The target was the EF-1-gamma C-terminal domain-containing protein from Naegleria, possibly a single domain of it: MDINEFKRKYSNESDTKAVCDWMFEKISAAPEAWSFWQADYKYNDELSGPAWMQANLVEGYFRNLEALHKNCFASALVLAKDSAQRISMIWLVPTQNYPAEFNSPEIAGSKICEGFDLVKLDPTNETDKQKIIDYFVWNETPGTFDGYSYASGKIFK

The starting design was a minibinder of 71 residues: MSEAERIAERAREVKAEIEPDFARLSEADQARFRKELLRRGVDYLDGELDDESIDILERYWEEFSAKYLPQ

Here is the predicted structure of the unmutated complex.
């Protein structure tokens, strides 16, 4: 899949679900080239304040990953249920493992592998596909994310 | 005119064309429009947009208004 074409479609086309369908079709044609990784923040109990403050925390992690802009894409969500918040993101990367940059130290405590639990998703599994779609479209339906709802987001591209 | 001045004038003109109908949207639909633009990398409230962001704004407004703007 041409990641730059995906990014252009994602930014410019109004039907983001159709862009995701296009993405899955292209990936299925060469499934060994790309992988999806869910990253769940470890310290959700320490989150406080409005959702935009949590989006700024995500930006701090993204600043350490500047080298990945060429070849990677991610959607990060700040999720809410009552007073509880969660940070969770899905990465699309051009290898079968998550990038070594997730351990690259620029600033102590800003490494993805230190702050997040990582799980590889299966893009051929229908439950995982729907999860990826929900993260990439910023699905507003309440309770979509294991009972949590979209509150804020940030895209890495 | 400088390139920066041209781009700023273009952004002002596009927002001025959008604003009368945007103001007729509900608060919820205004927030939805801003959220969808932000996901595409465009902050509607930013005073400094580039040409690519203005293109995204125009294209998305045409489709959003067709769907959500009352008659």

The site on the target joined the stretch from Tyr10 to Thr16 with residues near the C-terminus. From the binder's second helix, Lys35 lay against target Trp138 and Tyr150 and formed a salt bridge with Glu140. Binder Arg39 reached Tyr10, Thr16, Phe136, Val137, Trp138 and Ile155, while Arg40 met Ser11, Glu13, Ser14 and Thr16. From the third helix, Arg59 and Glu63 hydrogen-bonded to target Asn12 and Ser14, respectively. All structures and effects described here were computed, not measured. Each mutant was made from the best design so far, the incumbent, and compared with it.

L45G removed a binder loop leucine that had no steady contact with the target. Predicted affinity was far higher, and the mutant became the incumbent. Gly45 made no steady contact either, but binder Leu38 now packed against target Trp138. Arg39 gave up Phe136, Val137 and its earlier bond to Tyr10, and instead hydrogen-bonded to the backbones of Tyr10 and Glu13. Glycine allows backbone angles that leucine disfavors, which may have let the neighboring helix settle differently.

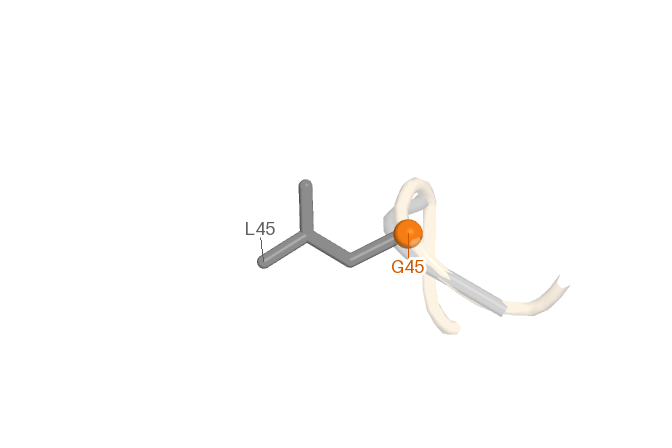
L45G, with the old binder laid onto the new pose; close-ups show the old side chain in gray, the new in orange and target residues in blue, though none is near enough here. Dashes in these pictures mark polar contacts in a single prediction; only those that persist from model to model count as bonds in the text.

Y60F took the hydroxyl from a third-helix tyrosine that lacked lasting target contacts. Following this swap, the complex was predicted to bind less well. Phe60 packed against target Ser14, and Lys35 regained a bond to the Trp138 backbone. However, Leu38 left Trp138 and Arg39 reverted toward its starting arrangement, which probably outweighed those additions.

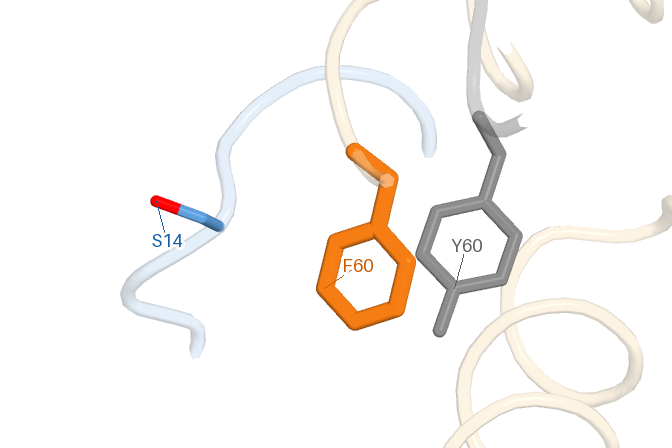
Y60F beside target Ser14.

R39I+E52R changed the binder arginine that bonded to target Tyr10, Glu13 and Thr16, along with a third-helix glutamate that grazed target Lys157. The interface was predicted to bind far worse, and no reliable pose emerged. Isoleucine cannot donate side-chain hydrogen bonds, and Arg52 might repel Lys157, but the pair did not reveal either swap's share.

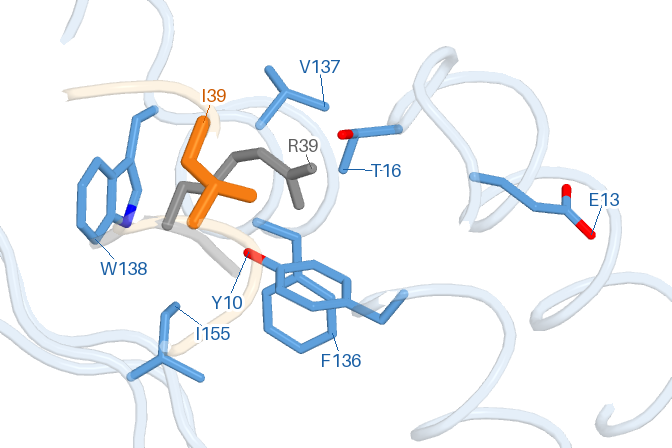
R39I, from R39I+E52R, among target Tyr10, Glu13, Thr16 and Trp138.

L38A shortened the second-helix leucine resting on target Trp138. The predicted consequence for complex formation was a loss. Ala38 no longer held a contact, Arg39 slipped back toward Phe136 and Val137, and the Arg40 backbone lost its bond to target Ser11. Leucine's nonpolar bulk against the indole ring probably helped to seat the whole helix.

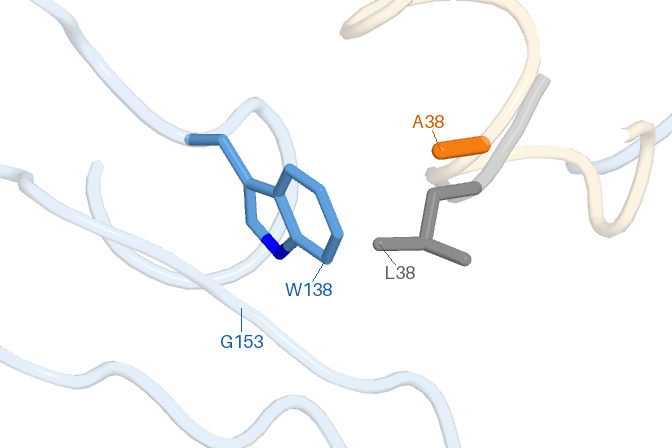
L38A near target Trp138 and Gly153.

A28E+R34L altered two second-helix residues, neither in steady contact with the target. This mutant had higher predicted affinity and replaced the incumbent. The new side chains also stayed clear of the target, and Arg39 merely stopped packing against Tyr10, so the contacts did not explain the gain. Helix stability or the more negative net charge may have mattered, but neither swap could be credited alone.

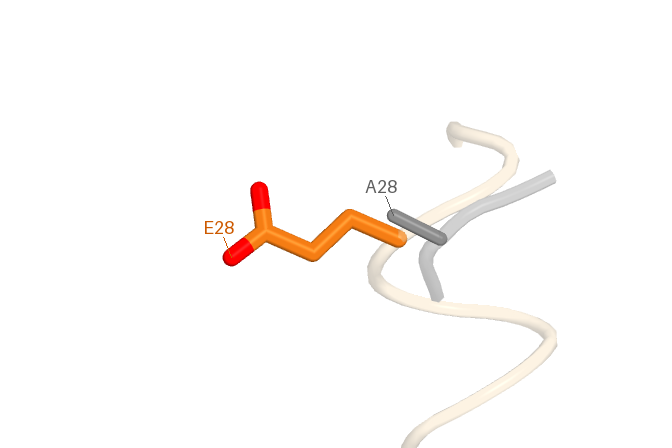
A28E, from A28E+R34L, with no target residue close enough to draw.

S53N replaced a third-helix serine that had no persistent partner on the target. The complex showed improved binding in the prediction, and the swap was carried forward. Asn53 hydrogen-bonded to Lys157, the target's C-terminal residue. The longer amide side chain apparently bridged a gap that serine could not, and did so without disturbing other contacts.

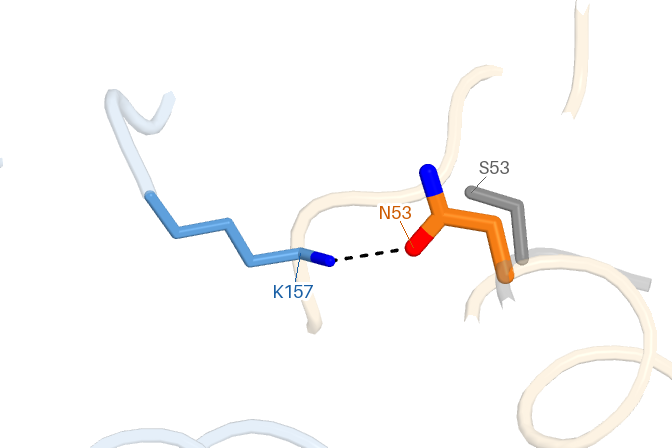
S53N beside target Lys157.

R39Q put a neutral amide in place of the arginine that bonded to the target's Tyr10 and Glu13 backbones and to Thr16, while packing against Thr16 and Trp138. The interface was expected to bind far worse. The mutant could not be placed confidently on the target. Glutamine can donate hydrogen bonds, but probably lacked the reach and positive charge that this position needed.

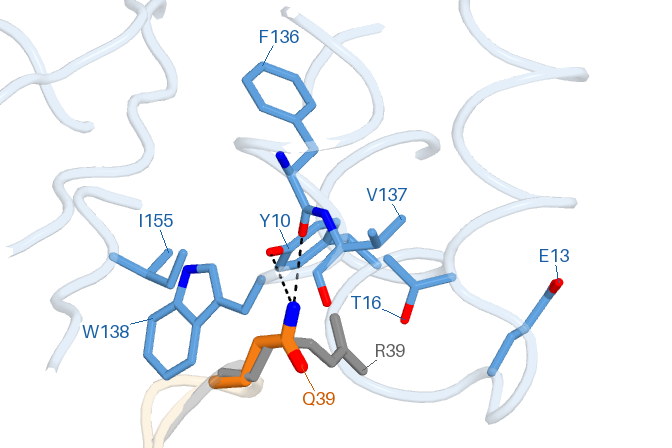
R39Q among target Tyr10, Glu13, Thr16 and Trp138.

R39F offered an aromatic ring to the same partners, including target Trp138. The computed result was a large loss in complex formation, with no trustworthy pose. Although the surroundings were partly aromatic, a phenyl ring could satisfy none of the polar groups that arginine had engaged.

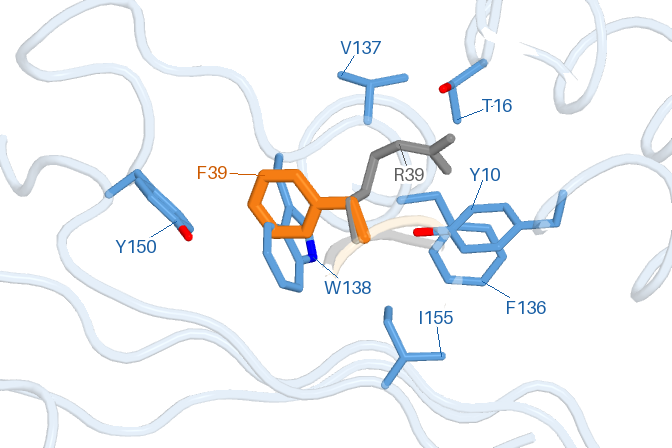
R39F, laid onto the incumbent's pose, near target Tyr10, Thr16, Trp138 and Tyr150.

R39K kept the positive charge at that position, between target Tyr10, Glu13, Thr16 and Trp138. Predicted affinity was far lower. Lys39 packed against Tyr10, Thr16, Val137 and Trp138, and bonded to Thr16 and the Val137 backbone. It missed the Tyr10 and Glu13 backbones, however; Arg40 also changed partners, and binder Asp43 lost its salt bridge to target Lys154. Charge alone seemed insufficient: arginine's broad, flat guanidinium group can span acceptors that a compact ammonium group cannot.

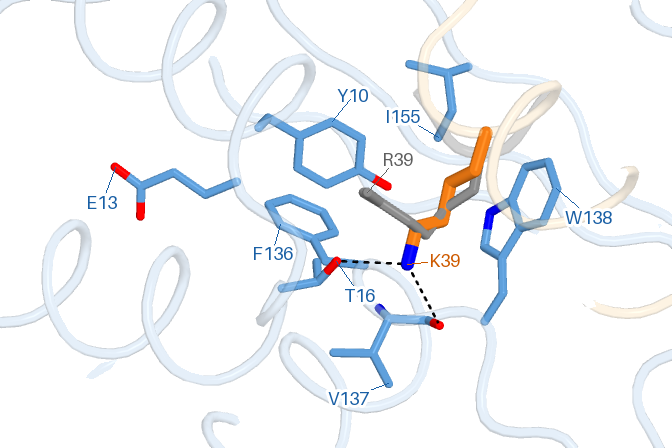
R39K among target Tyr10, Glu13, Thr16, Val137 and Trp138.

G47E added an acidic side chain at a binder loop position with no steady target contact. Predicted binding was essentially unchanged, and the incumbent was retained. Glu47 found no partner, and Lys35 ceased to pack against target Trp138. This loop position apparently tolerated a side chain without profiting from it.

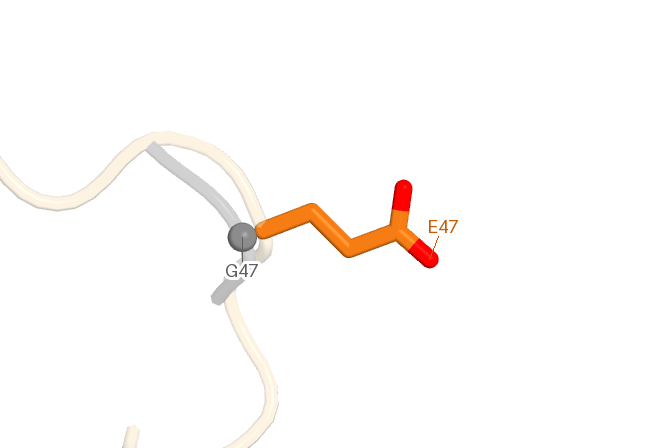
G47E, with no target residue within drawing distance.

R39K+R59H combined lysine in place of Arg39, with its bonds to target Tyr10, Glu13 and Thr16, and histidine in place of the third-helix arginine bonded to target Asn12. The modelled interface bound far worse, and its pose was uncertain. The shorter histidine may have fallen short of Asn12, but R39K alone had already been very costly, so the effect of R59H remained unresolved.

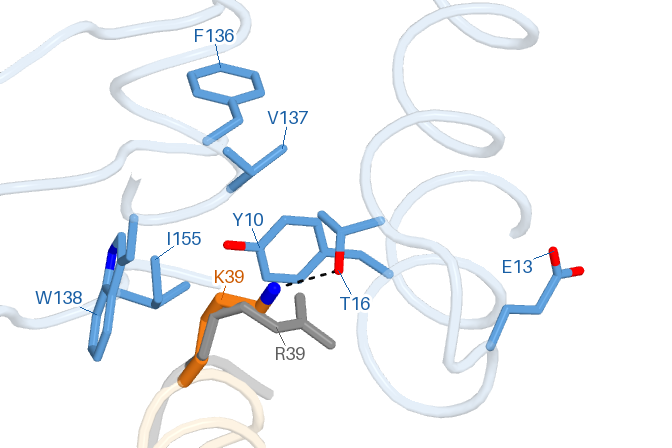
R39K, from R39K+R59H, near target Tyr10, Glu13, Thr16 and Trp138.

R40Y changed the neighboring binder arginine, which packed against target Ser11, bonded to it through its own backbone, and also bonded to Ser14 and the Asn12 backbone. The predicted consequence was a large loss of binding. No dependable pose was found. A rigid ring with a single hydroxyl was probably a poor match for this polar turn of the target.

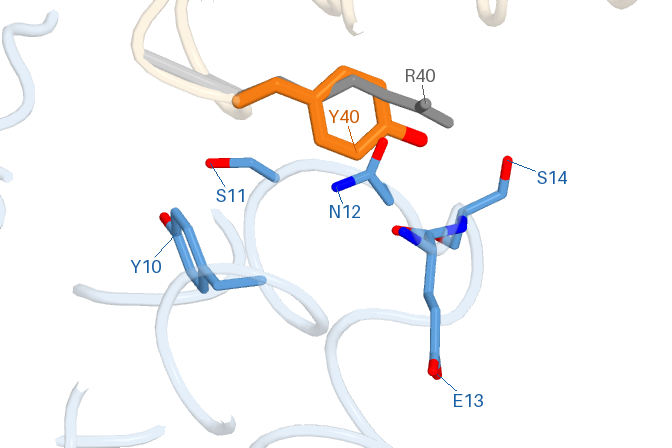
R40Y, laid onto the incumbent's pose, beside target Tyr10 to Ser14.

R40F placed a wholly nonpolar ring where arginine had met target Ser11, Asn12 and Ser14. Computed affinity fell far below the incumbent's. Phe40 kept the packing and backbone bond with Ser11, and Arg59 gained a bond to the Ser11 backbone. Yet the links to Asn12 and Ser14 vanished, as did those from Arg39 to the Tyr10 and Glu13 backbones. Arg40 thus appeared both to supply hydrogen bonds and to help position its neighbor.

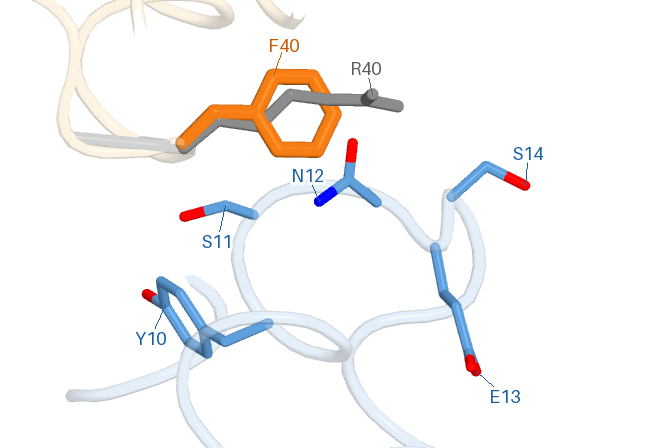
R40F beside target Ser11, Asn12, Glu13 and Ser14.

K35Y+R40Y replaced the lysine that lay against target Trp138 and Tyr150 and paired with Glu140, together with the arginine at Ser11, Asn12 and Ser14. The complex was predicted to show severely impaired binding and had no reliable geometry. Tyrosine could not preserve the salt bridge, but R40Y had been very damaging by itself, so little could be concluded about position 35.

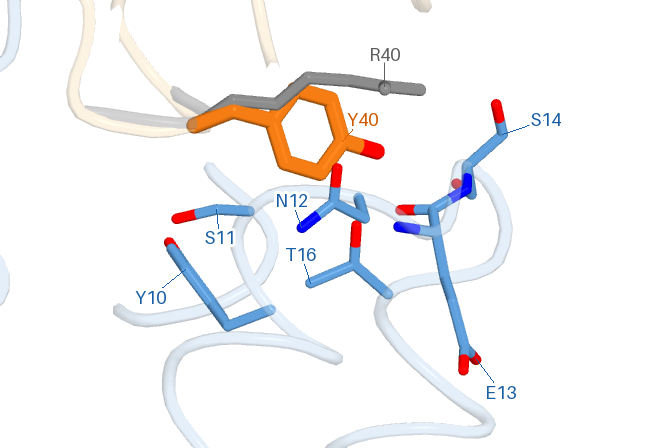
R40Y, from K35Y+R40Y, laid onto the incumbent's pose near target Tyr10 to Ser14 and Thr16.

R40L+R59K changed both binder arginines that bonded to target Asn12, the first of which also engaged Ser11 and Ser14. The interface was predicted to bind far worse, and the binder's placement was unsettled. Leucine's lack of side-chain donors was a plausible cause, consistent with the other swaps at position 40, although R59K may have contributed.

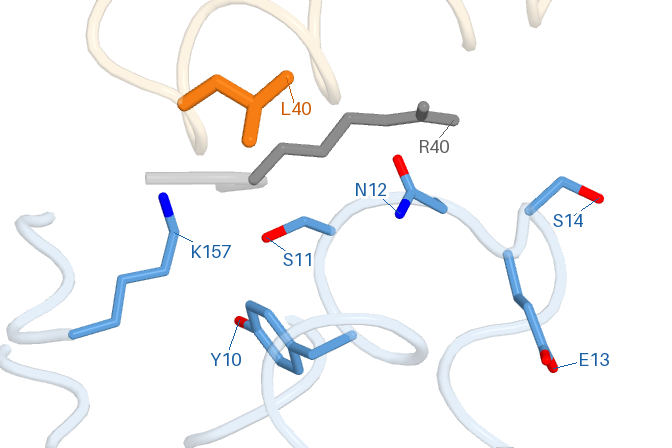
R40L, from R40L+R59K, near target Tyr10 to Ser14 and Lys157.

E36K reversed the charge of a second-helix glutamate that only brushed target Ser14 and, in the starting design, had lain near the like-charged target Glu140. The predicted effect on complex formation was a large loss, leaving no credible pose. So faint a contact did not explain this. Glu36 may have balanced the binder's own Lys35, Arg39 and Arg40, whereas lysine would have concentrated more positive charge there.

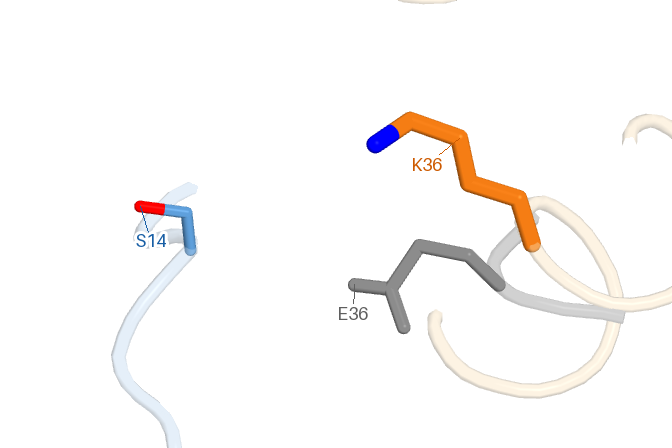
E36K beside target Ser14.

G41M introduced a long side chain at the loop glycine just after Arg40, which lightly touched target Ile155 and Lys157. Predicted affinity was far lower, and no convincing pose remained. Methionine may have crowded the target, or the binder's loop may have required a backbone conformation favored by glycine.

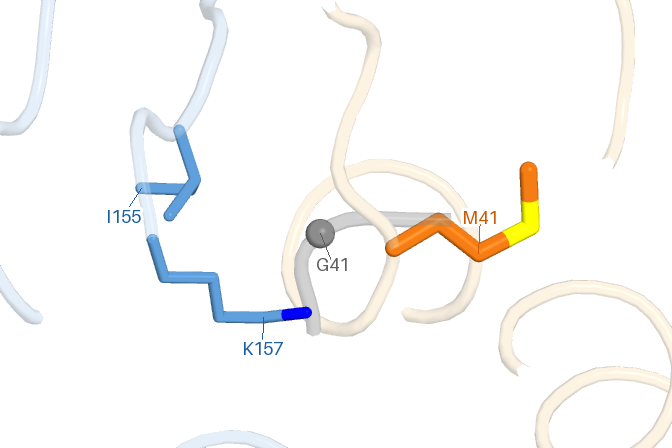
G41M near target Ile155 and Lys157.

The best design overall carried A28E+R34L+L45G+S53N. It had a confidently modelled interface and was predicted to bind far better than the starting design.

Its sequence was: MSEAERIAERAREVKAEIEPDFARLSEEDQARFLKELLRRGVDYGDGELDDENIDILERYWEEFSAKYLPQ

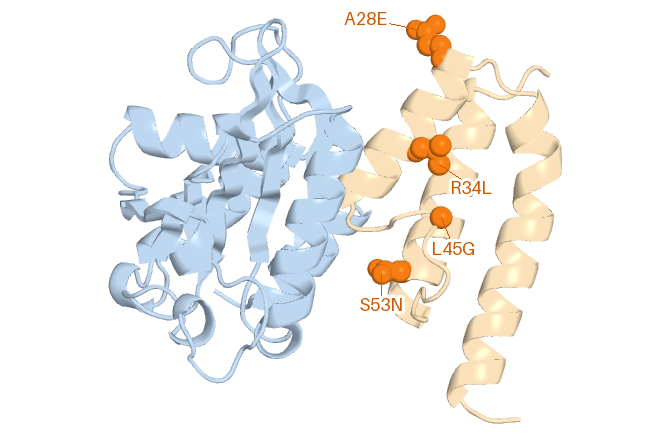
The final complex, with the target in pale blue, the binder in pale orange and the side chains that differ from the start as orange spheres.

The predictions for this target favored, above all, arginines at binder positions 39 and 40. Arg39 bonded to Thr16 and the backbones of Tyr10 and Glu13 while lying against Trp138, and Arg40 engaged Ser11, Asn12 and Ser14. Around them, the favored design had a nonpolar leucine at 38 against target Trp138 and an asparagine at 53 to reach Lys157. Binder Lys35 and Asp43 formed salt bridges with target Glu140 and Lys154, Ile56 packed against Ser11, and Arg59 bonded to Asn12, although no mutant isolated these contributions. Away from the main contacts, the predictions favored glycine at 45 and the pair Glu28 and Leu34.

They argued against every tested replacement of Arg39 or Arg40, even lysine at 39, and against trimming Leu38, placing lysine at 36, filling position 41 with methionine or removing the hydroxyl of Tyr60. The modelled site rewarded long, positively charged hydrogen-bond donors, and a scaffold that held them in register with the target's backbone.